# Fitting a helical minibinder to a DUF7344 protein

The target, a DUF7344 domain-containing protein from Halorientalis: MATHTVNTRSSGEGDLELPPDVVDSLLASPARRRILRQLRNAGEAMPVDDLAAAVAASAAHGEGTDTAAGEGEAVPTDRQRARADIYQRHLPRLTETGVVTFDSRLGTVEYTGGPRLTERLDEEP

The starting design, a minibinder of 92 residues: SSYYEKLSKELDKHYDKFNKFLEKELAQLKKELPDVEIYLDEMLNYKFRLEVRKKVVKMGDIEKARKYLEKKFAEIEEIYKEKFEEIRRKNQ

Here is the predicted structure of the unmutated complex.
Amino acid sequence: MATHTVNTRSSGEGDLELPPDVVDSLLASPARRRILRQLRNAGEAMPVDDLAAAVAASAAHGEGTDTAAGEGEAVPTDRQRARADIYQRHLPRLTETGVVTFDSRLGTVEYTGGPRLTERLDEEP
Amino acid sequence: SSYYEKLSKELDKHYDKFNKFLEKELAQLKKELPDVEIYLDEMLNYKFRLEVRKKVVKMGDIEKARKYLEKKFAEIEEIYKEKFEEIRRKNQ
């Protein structure tokens, strides 16, 4: 049995969590910034499917993803694309850096970023 | 730009190419088998990308990383081709 919660990496709290170029890379994508803000604002773990719906809905206002077909509610293909992008493009980077925790059994994601990343997210226009 | 920035762009390129491969294969399969519900194994895709990312982040050599990525993405494409062929055989 693999234990995902027994081995915590958080040790010293010296605010030395991520190098600046890692943070810059995480925040270089508008889609990734939107994902991180959604998860931070949720304040708790949320299903990837709900995150995908929220991301697709907010992208309908303009520059979220490459193409927003229409306006209003996110259509099924927009949600499908957001879900695939989350799983395939964003989540590996977000979990490897530790700023998001993914529970593969429940299909949920949670913001676990440190103070530096949180501050950078809060600065955003 | 730093190794991390160059690596991130390289990974995105491979992700895009792999996503297009899967989209094309799925679209073709849905045309051939319209009554069969076919979904991507999102967990396999996530675990593969996480494993690959963990390895290349530690390499520190962009040329080494490129060769590794090329190999690993070719391997996962072959796995998917085999999965899709199995679906075709079972539903012909």

The site on the target was mostly helical. One stretch, from Arg83 to Glu96, mixed charged residues such as Arg89 and Arg93 with the uncharged Gln88 and Pro92. A second ran from Asp21 to Arg32, while Phe102 on a strand and Ser104 in a loop completed the surface.

All structures and binding effects here were computed rather than measured, and they may be mistaken. Each mutant was compared with the template, meaning the best design up to that point.

## Along the binder's helices

The first mutant combined Ser8Tyr in helix 1 with Val57Asn in helix 2 and was predicted to bind more weakly. One change added an aromatic ring, and the other made a nonpolar position polar. Neither the starting design nor this mutant could be placed reliably on the target, so contacts could not explain the loss.

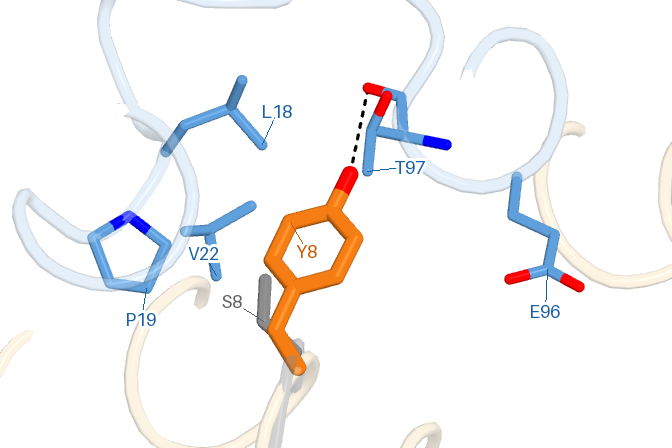
Ser8Tyr near target Leu18, Pro19, Val22 and Glu96, with the old binder laid onto the new pose, the old side chain in gray, the new in orange and target residues in blue. In every panel, a dashed line is a polar contact in that particular model; only those that persist from model to model count as bonds in the text.

For Ser2Arg with Val57His, the predicted effect was negative. The binder gained a positive charge in its opening loop and a polar ring in helix 2. Its position on the target remained uncertain, and the effects of the two changes could not be separated.

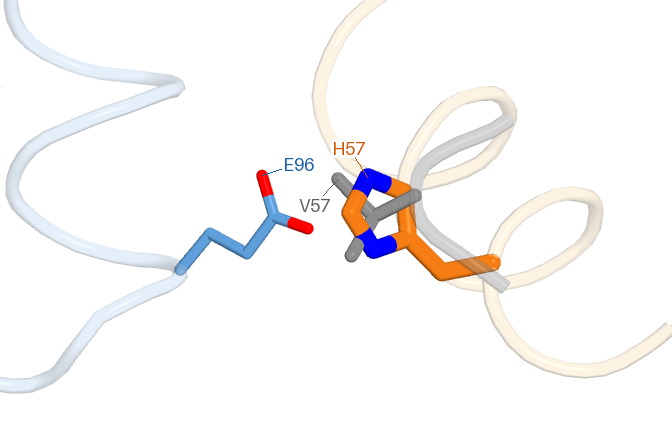
Val57His on the binder, shown with target Glu96.

Tyr46Phe and Arg53Leu, both in helix 2, together weakened predicted binding. Removing a hydroxyl group and a positive charge made this helix more hydrophobic, but no dependable arrangement of the complex emerged to show why the pair fared as it did.

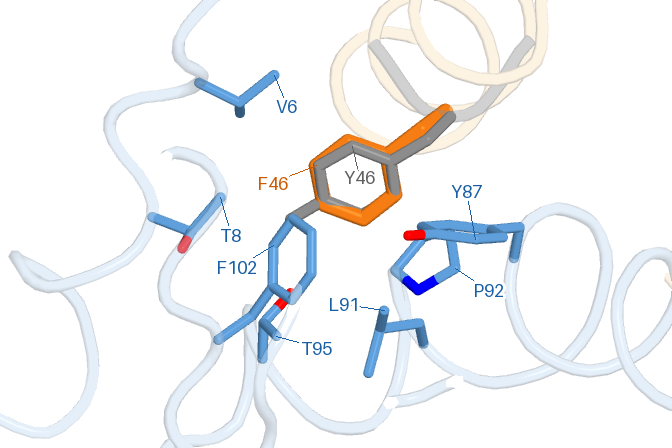
Tyr46Phe among target residues including Tyr87, Leu91, Pro92, Thr95 and Phe102.

Leu50Met, made alone in helix 2, was also expected to bind more weakly. Methionine is about as large as leucine, though unbranched and more flexible. The position may have preferred leucine's shape, but there were no trustworthy contacts to check that against.

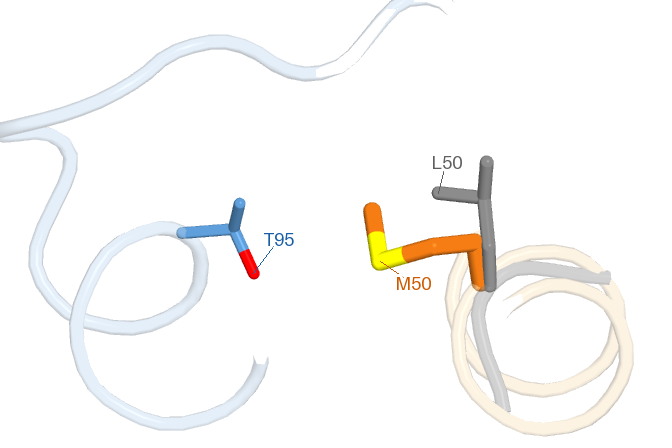
Leu50Met beside target Thr95, with the old binder superimposed on the new pose.

With Asp16Tyr, the predicted effect was again negative. A small acidic residue in helix 1 became a large aromatic one. Either the lost charge or the added bulk could have mattered, and the binding mode was too uncertain to tell them apart.

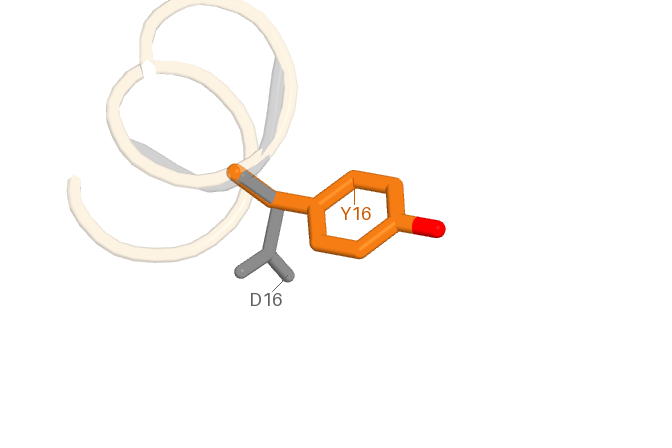
Asp16Tyr with the old binder laid onto the new pose and no target residue near enough to draw.

Ser2Ala lowered the computed affinity. It removed only a hydroxyl group from the binder's opening loop, and with the docking still unresolved, the cause was unclear. The starting design remained the template.

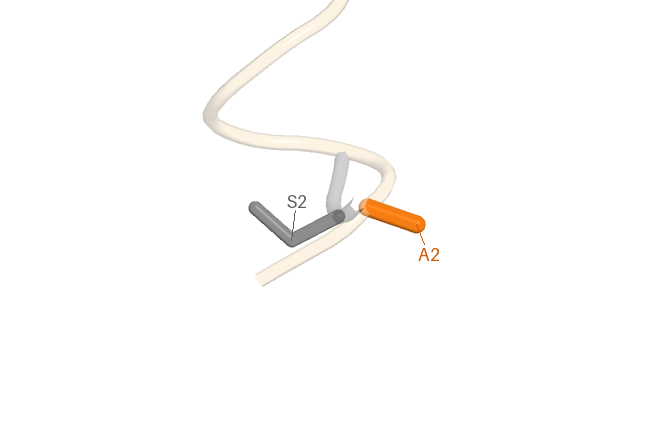
Ser2Ala with the old binder overlaid on the new pose and no target residue within drawing distance.

Glu5Met in helix 1 and Ile76Leu in helix 3 gave a mutant predicted to bind more tightly. The binder now took up a defined position, with Met5 resting against target Asp21, while Leu76 made no lasting contact with the target. A glutamate near that aspartate would plausibly have been repelled, whereas neutral methionine could lie alongside it. Leu76 might also have helped through the binder's own fold, so the credit belonged to the pair. Both changes entered the template.

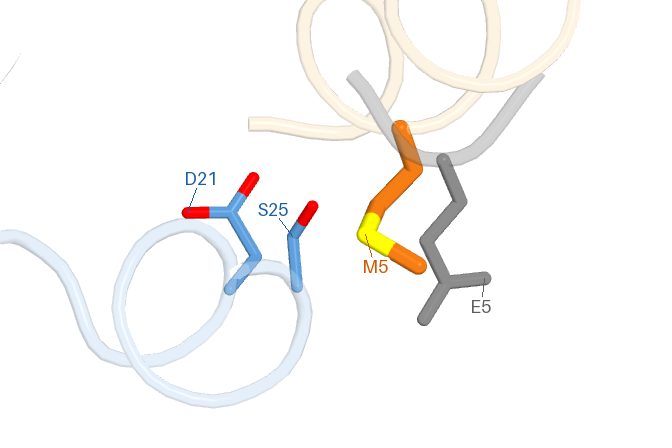
Glu5Met on the binder, with target Asp21 and Ser25.

## The helix 2 face opposite target Pro92

Arg49Met was predicted to bind far more tightly, and it was carried forward. In helix 2, Arg49 had lain against target Gln88 and Pro92 and donated a hydrogen bond to the Gln88 backbone. Methionine gave up that bond but kept the packing. A likely reading is that an uncharged chain suited the proline ring and avoided the cost of partly burying a charge near an arginine-rich surface. Helix 1 gained contacts too: Met5 reached target Asp24, and Tyr15 hydrogen-bonded to target Asp85 and leaned on Gln88.

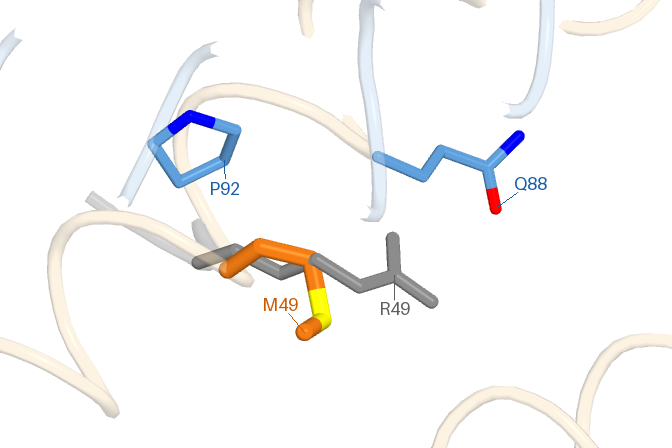
Arg49Met opposite target Gln88 and Pro92.

Met43Ser with Arg53Leu left predicted binding about where it was, and the template stayed. Met43 had covered target Phe102 and Ser104, which the short serine did not hold. Further along helix 2, Arg53 had formed a salt bridge with target Glu96 while sitting close to the like charge of target Arg93. Leucine removed both the attraction and the repulsion, kept touching those residues and added Pro92. Elsewhere, binder Glu42 lost its salt bridge to target Arg83, while helix 1 picked up contacts with target Ser25 and Gln88. Gains and losses may have cancelled.

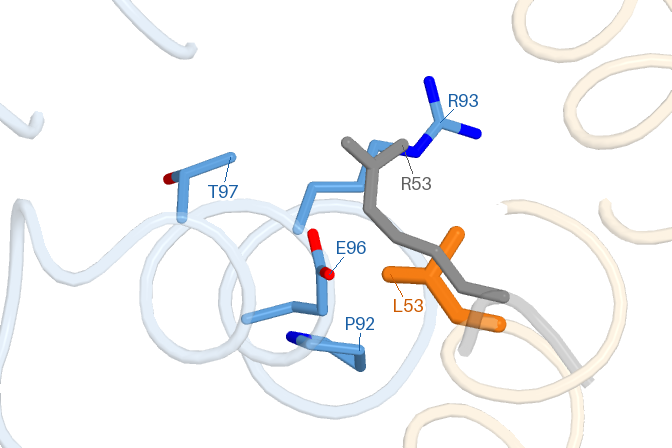
Arg53Leu facing target Pro92, Arg93, Glu96 and Thr97.

Pairing Met49Tyr with Arg53Asp had a strongly negative predicted effect. Tyr49 touched target Gln88 and Pro92, as methionine had. Asp53 reversed the charge pattern, forming a salt bridge with target Arg93 but approaching the like charge of Glu96, and binder Met5 shifted from target Asp24 to Ala28. With opposite charges side by side on the target, either charge at position 53 met an unfavorable neighbor. The rigid tyrosine ring may also have fitted poorly, so neither change could be blamed alone.

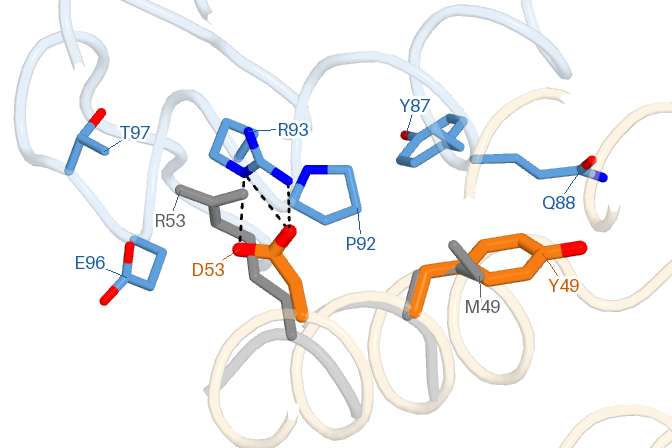
Arg53Asp and Met49Tyr with target Tyr87, Gln88, Pro92, Arg93, Glu96 and Thr97.

## Around target Arg89 and Arg93

Leu11Gln, in helix 1, was predicted to bind much more weakly. Leu11 had only grazed target Arg93, yet with glutamine there the binder no longer had a reliable placement. So slight a contact hardly explained so large a loss. The leucine may instead have supported the binder's own helix packing, a job for which a polar amide is poorly suited.

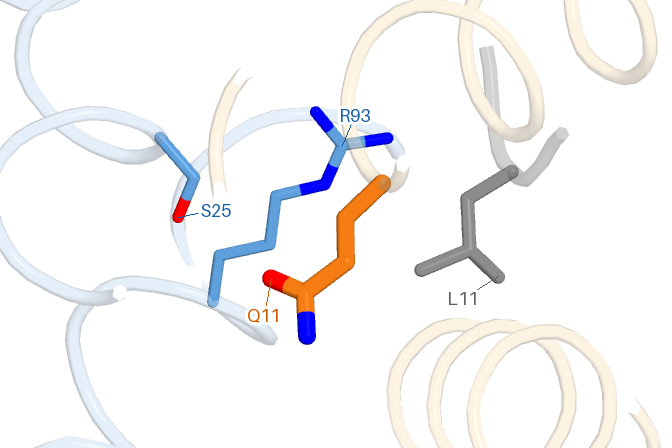
Leu11Gln near target Ser25 and Arg93, with the mutant laid onto the earlier design's pose.

For Tyr4Ile with Tyr15Gln, both in helix 1, the predicted effect was neutral, and neither was kept. Isoleucine met target Asp21 and Val22 just as Tyr4 had. Tyr15 had hydrogen-bonded to target Asp85 and rested on Gln88 and Arg89. Gln15 stayed against Arg89 but bonded to the Gln88 backbone and to Arg93. Binder Phe18 also reached target Gln88, while Arg53 lost its packing against target Glu96. One set of interactions seemed to have replaced another of similar value.

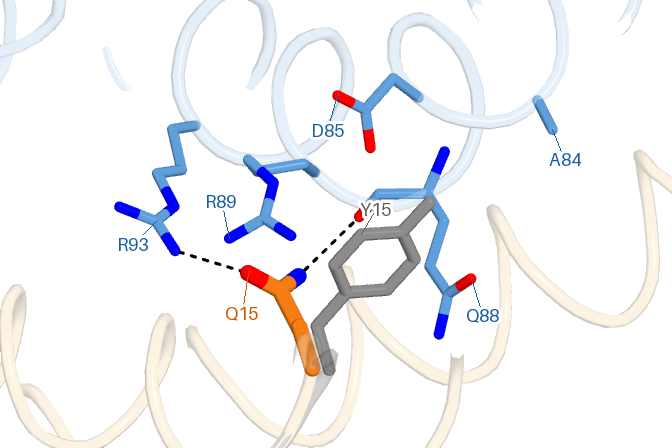
Tyr15Gln alongside target Ala84, Asp85, Gln88, Arg89 and Arg93.

Arg53Ile, on its own, tightened predicted binding and joined the template. Isoleucine surrendered the salt bridge to target Glu96, escaped the like charge of Arg93 and lay across Pro92, Arg93 and Glu96. This suggested that the patch was better treated as a nonpolar surface, built from a proline ring and the carbon stems of charged residues. Leucine had made the same contacts in the Met43Ser mutant, where any benefit may have been masked.

Helix 1 adjusted as well. Met5 moved from target Asp24 to Ala28, Tyr15 switched its hydrogen bond from target Asp85 to the Gln88 backbone, and Phe18 settled against Gln88. Binder Asp12 lost a salt bridge to target Arg93.

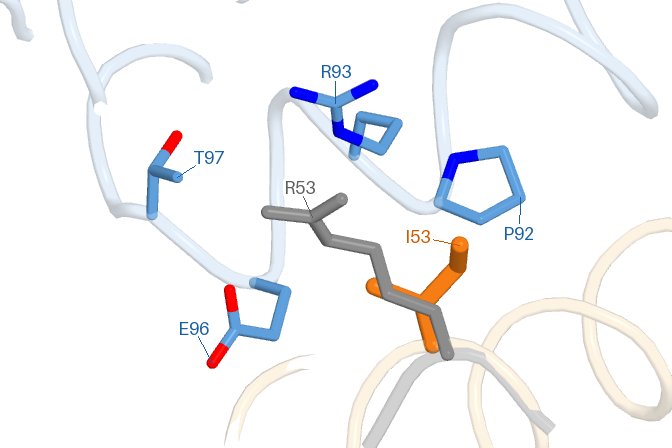
Arg53Ile with target Pro92, Arg93, Glu96 and Thr97.

Tyr15Ile made little difference to predicted binding, so tyrosine stayed. Isoleucine could not make the hydrogen bond to the target's Gln88 backbone, but it still nestled against Gln88 and Arg89. Binder Ser8 and Leu11 gained contacts with target Arg93, Met5 regained target Asp24, and Met43 lost target Ser104. The tyrosine's hydrogen bond appeared to be replaceable.

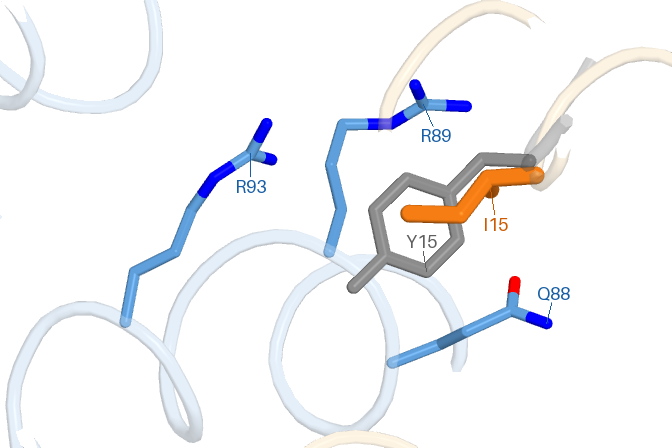
Tyr15Ile beside target Gln88, Arg89 and Arg93.

Leu11Glu sharply reduced the modelled affinity. On paper, a glutamate might have paired with target Arg93, which the leucine only brushed, but the complex lost its well-defined arrangement. Since a neutral amide and an acid had both fared badly here, the likeliest common cause was the loss of a hydrophobic side chain.

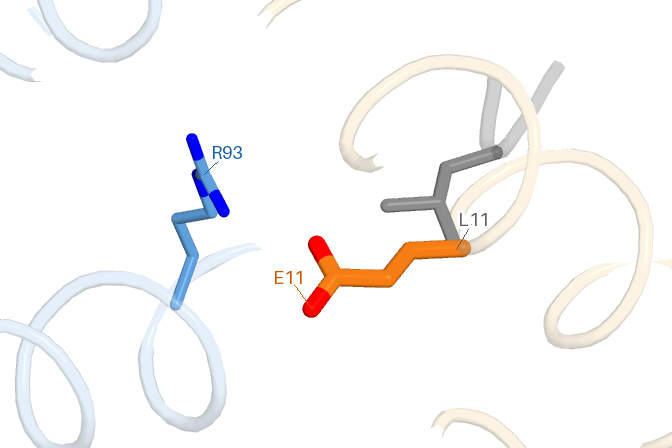
Leu11Glu on the binder, shown with target Arg93.

The mutant carrying Tyr15Asn and Ile53Leu was predicted to bind about as tightly as the template and was set aside. Asn15 lost tyrosine's hold on target Gln88, stayed against Arg89 and hydrogen-bonded to Arg93. Leu53 covered target Pro92, Arg93 and Glu96 as isoleucine had, consistent with either aliphatic residue serving there. The binder's N-terminal end rearranged along target Asp21 to Ala28, and binder Leu50 slipped off target Pro92.

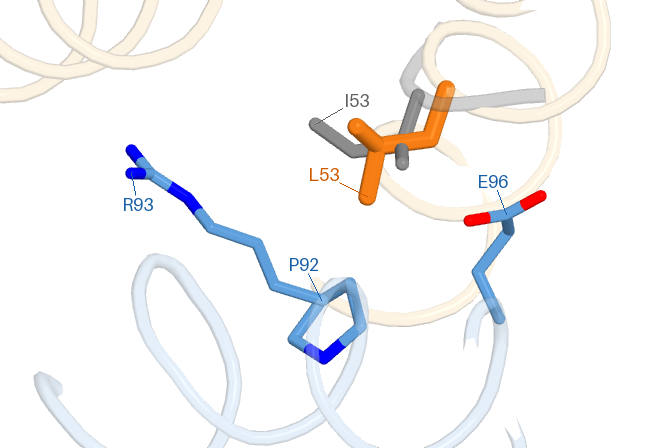
Ile53Leu against target Pro92, Arg93 and Glu96.

Asp12Glu had essentially no predicted effect, and the template kept its aspartate. Both acids reached from helix 1 to form a salt bridge with target Arg89. The long, flexible arginine could presumably accommodate the extra methylene group.

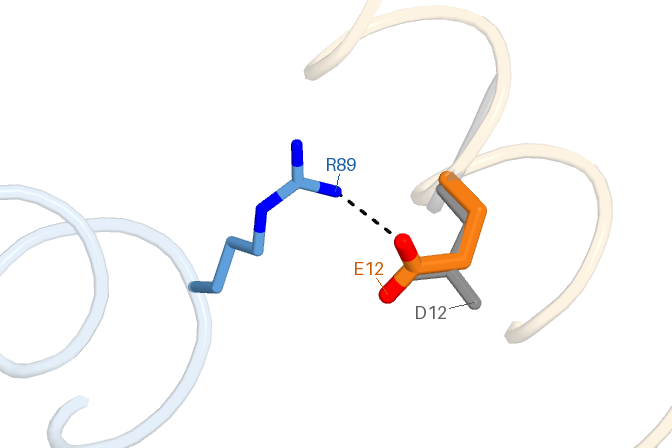
Asp12Glu next to target Arg89.

With Phe18Tyr and Ile53His, the design was predicted to bind more weakly, and the template stood. In helix 1, Tyr18 touched target Gln88 as phenylalanine had. His53 kept target Pro92 and Arg93 but lost Glu96. A flat, polar ring may have covered this patch less well than an aliphatic chain, although the new hydroxyl at position 18 could also have contributed.

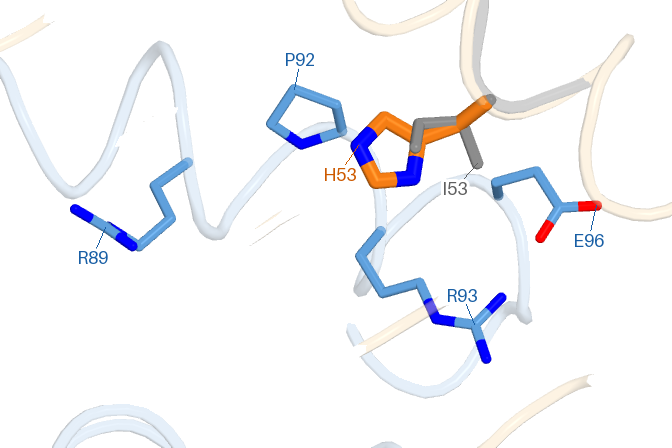
Ile53His with target Arg89, Pro92, Arg93 and Glu96.

## The whole interface

The best design overall carried Glu5Met, Arg49Met, Arg53Ile and Ile76Leu. It was predicted to bind far more tightly than the starting design, and its interface was modelled with confidence.

Its sequence: SSYYMKLSKELDKHYDKFNKFLEKELAQLKKELPDVEIYLDEMLNYKFMLEVIKKVVKMGDIEKARKYLEKKFAELEEIYKEKFEEIRRKNQ

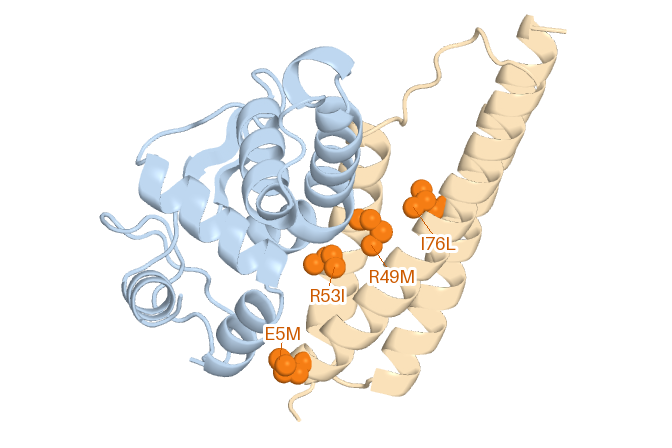
The final complex, with the target in pale blue, the binder in pale orange and side chains that differ from the start as orange spheres.

Above all, the predictions favored a nonpolar helix 2 face over target Pro92, formed by binder Tyr46, Met49, Leu50 and Ile53. The clearest evidence was for methionine at 49 and isoleucine at 53, each tested alone against arginine, with leucine a plausible alternative at 53. Nearby, Tyr46 hydrogen-bonded to target Thr95, Met43 covered target Phe102 and Ser104, and Glu42 paired with target Arg83, though none of these was tested in isolation.

On helix 1, the predictions favored keeping leucine at 11 and accepted either acid at 12 opposite target Arg89, which also paired with binder Asp16. Binder Ser8 hydrogen-bonded to target Arg93, Phe18 met target Gln88, and the uncharged Tyr4 and Met5 lay along target Asp21 to Ala28. Position 15 tolerated aromatic, aliphatic and amide side chains, all of which stayed against target Arg89.

The predictions argued against a polar residue at binder position 11, arginine at 49 and either charge at 53, and they cast doubt on tyrosine at 49 and histidine at 53. For all its charged residues, this target was predicted to prefer nonpolar packing around Pro92, with salt bridges kept to Arg83 and Arg89.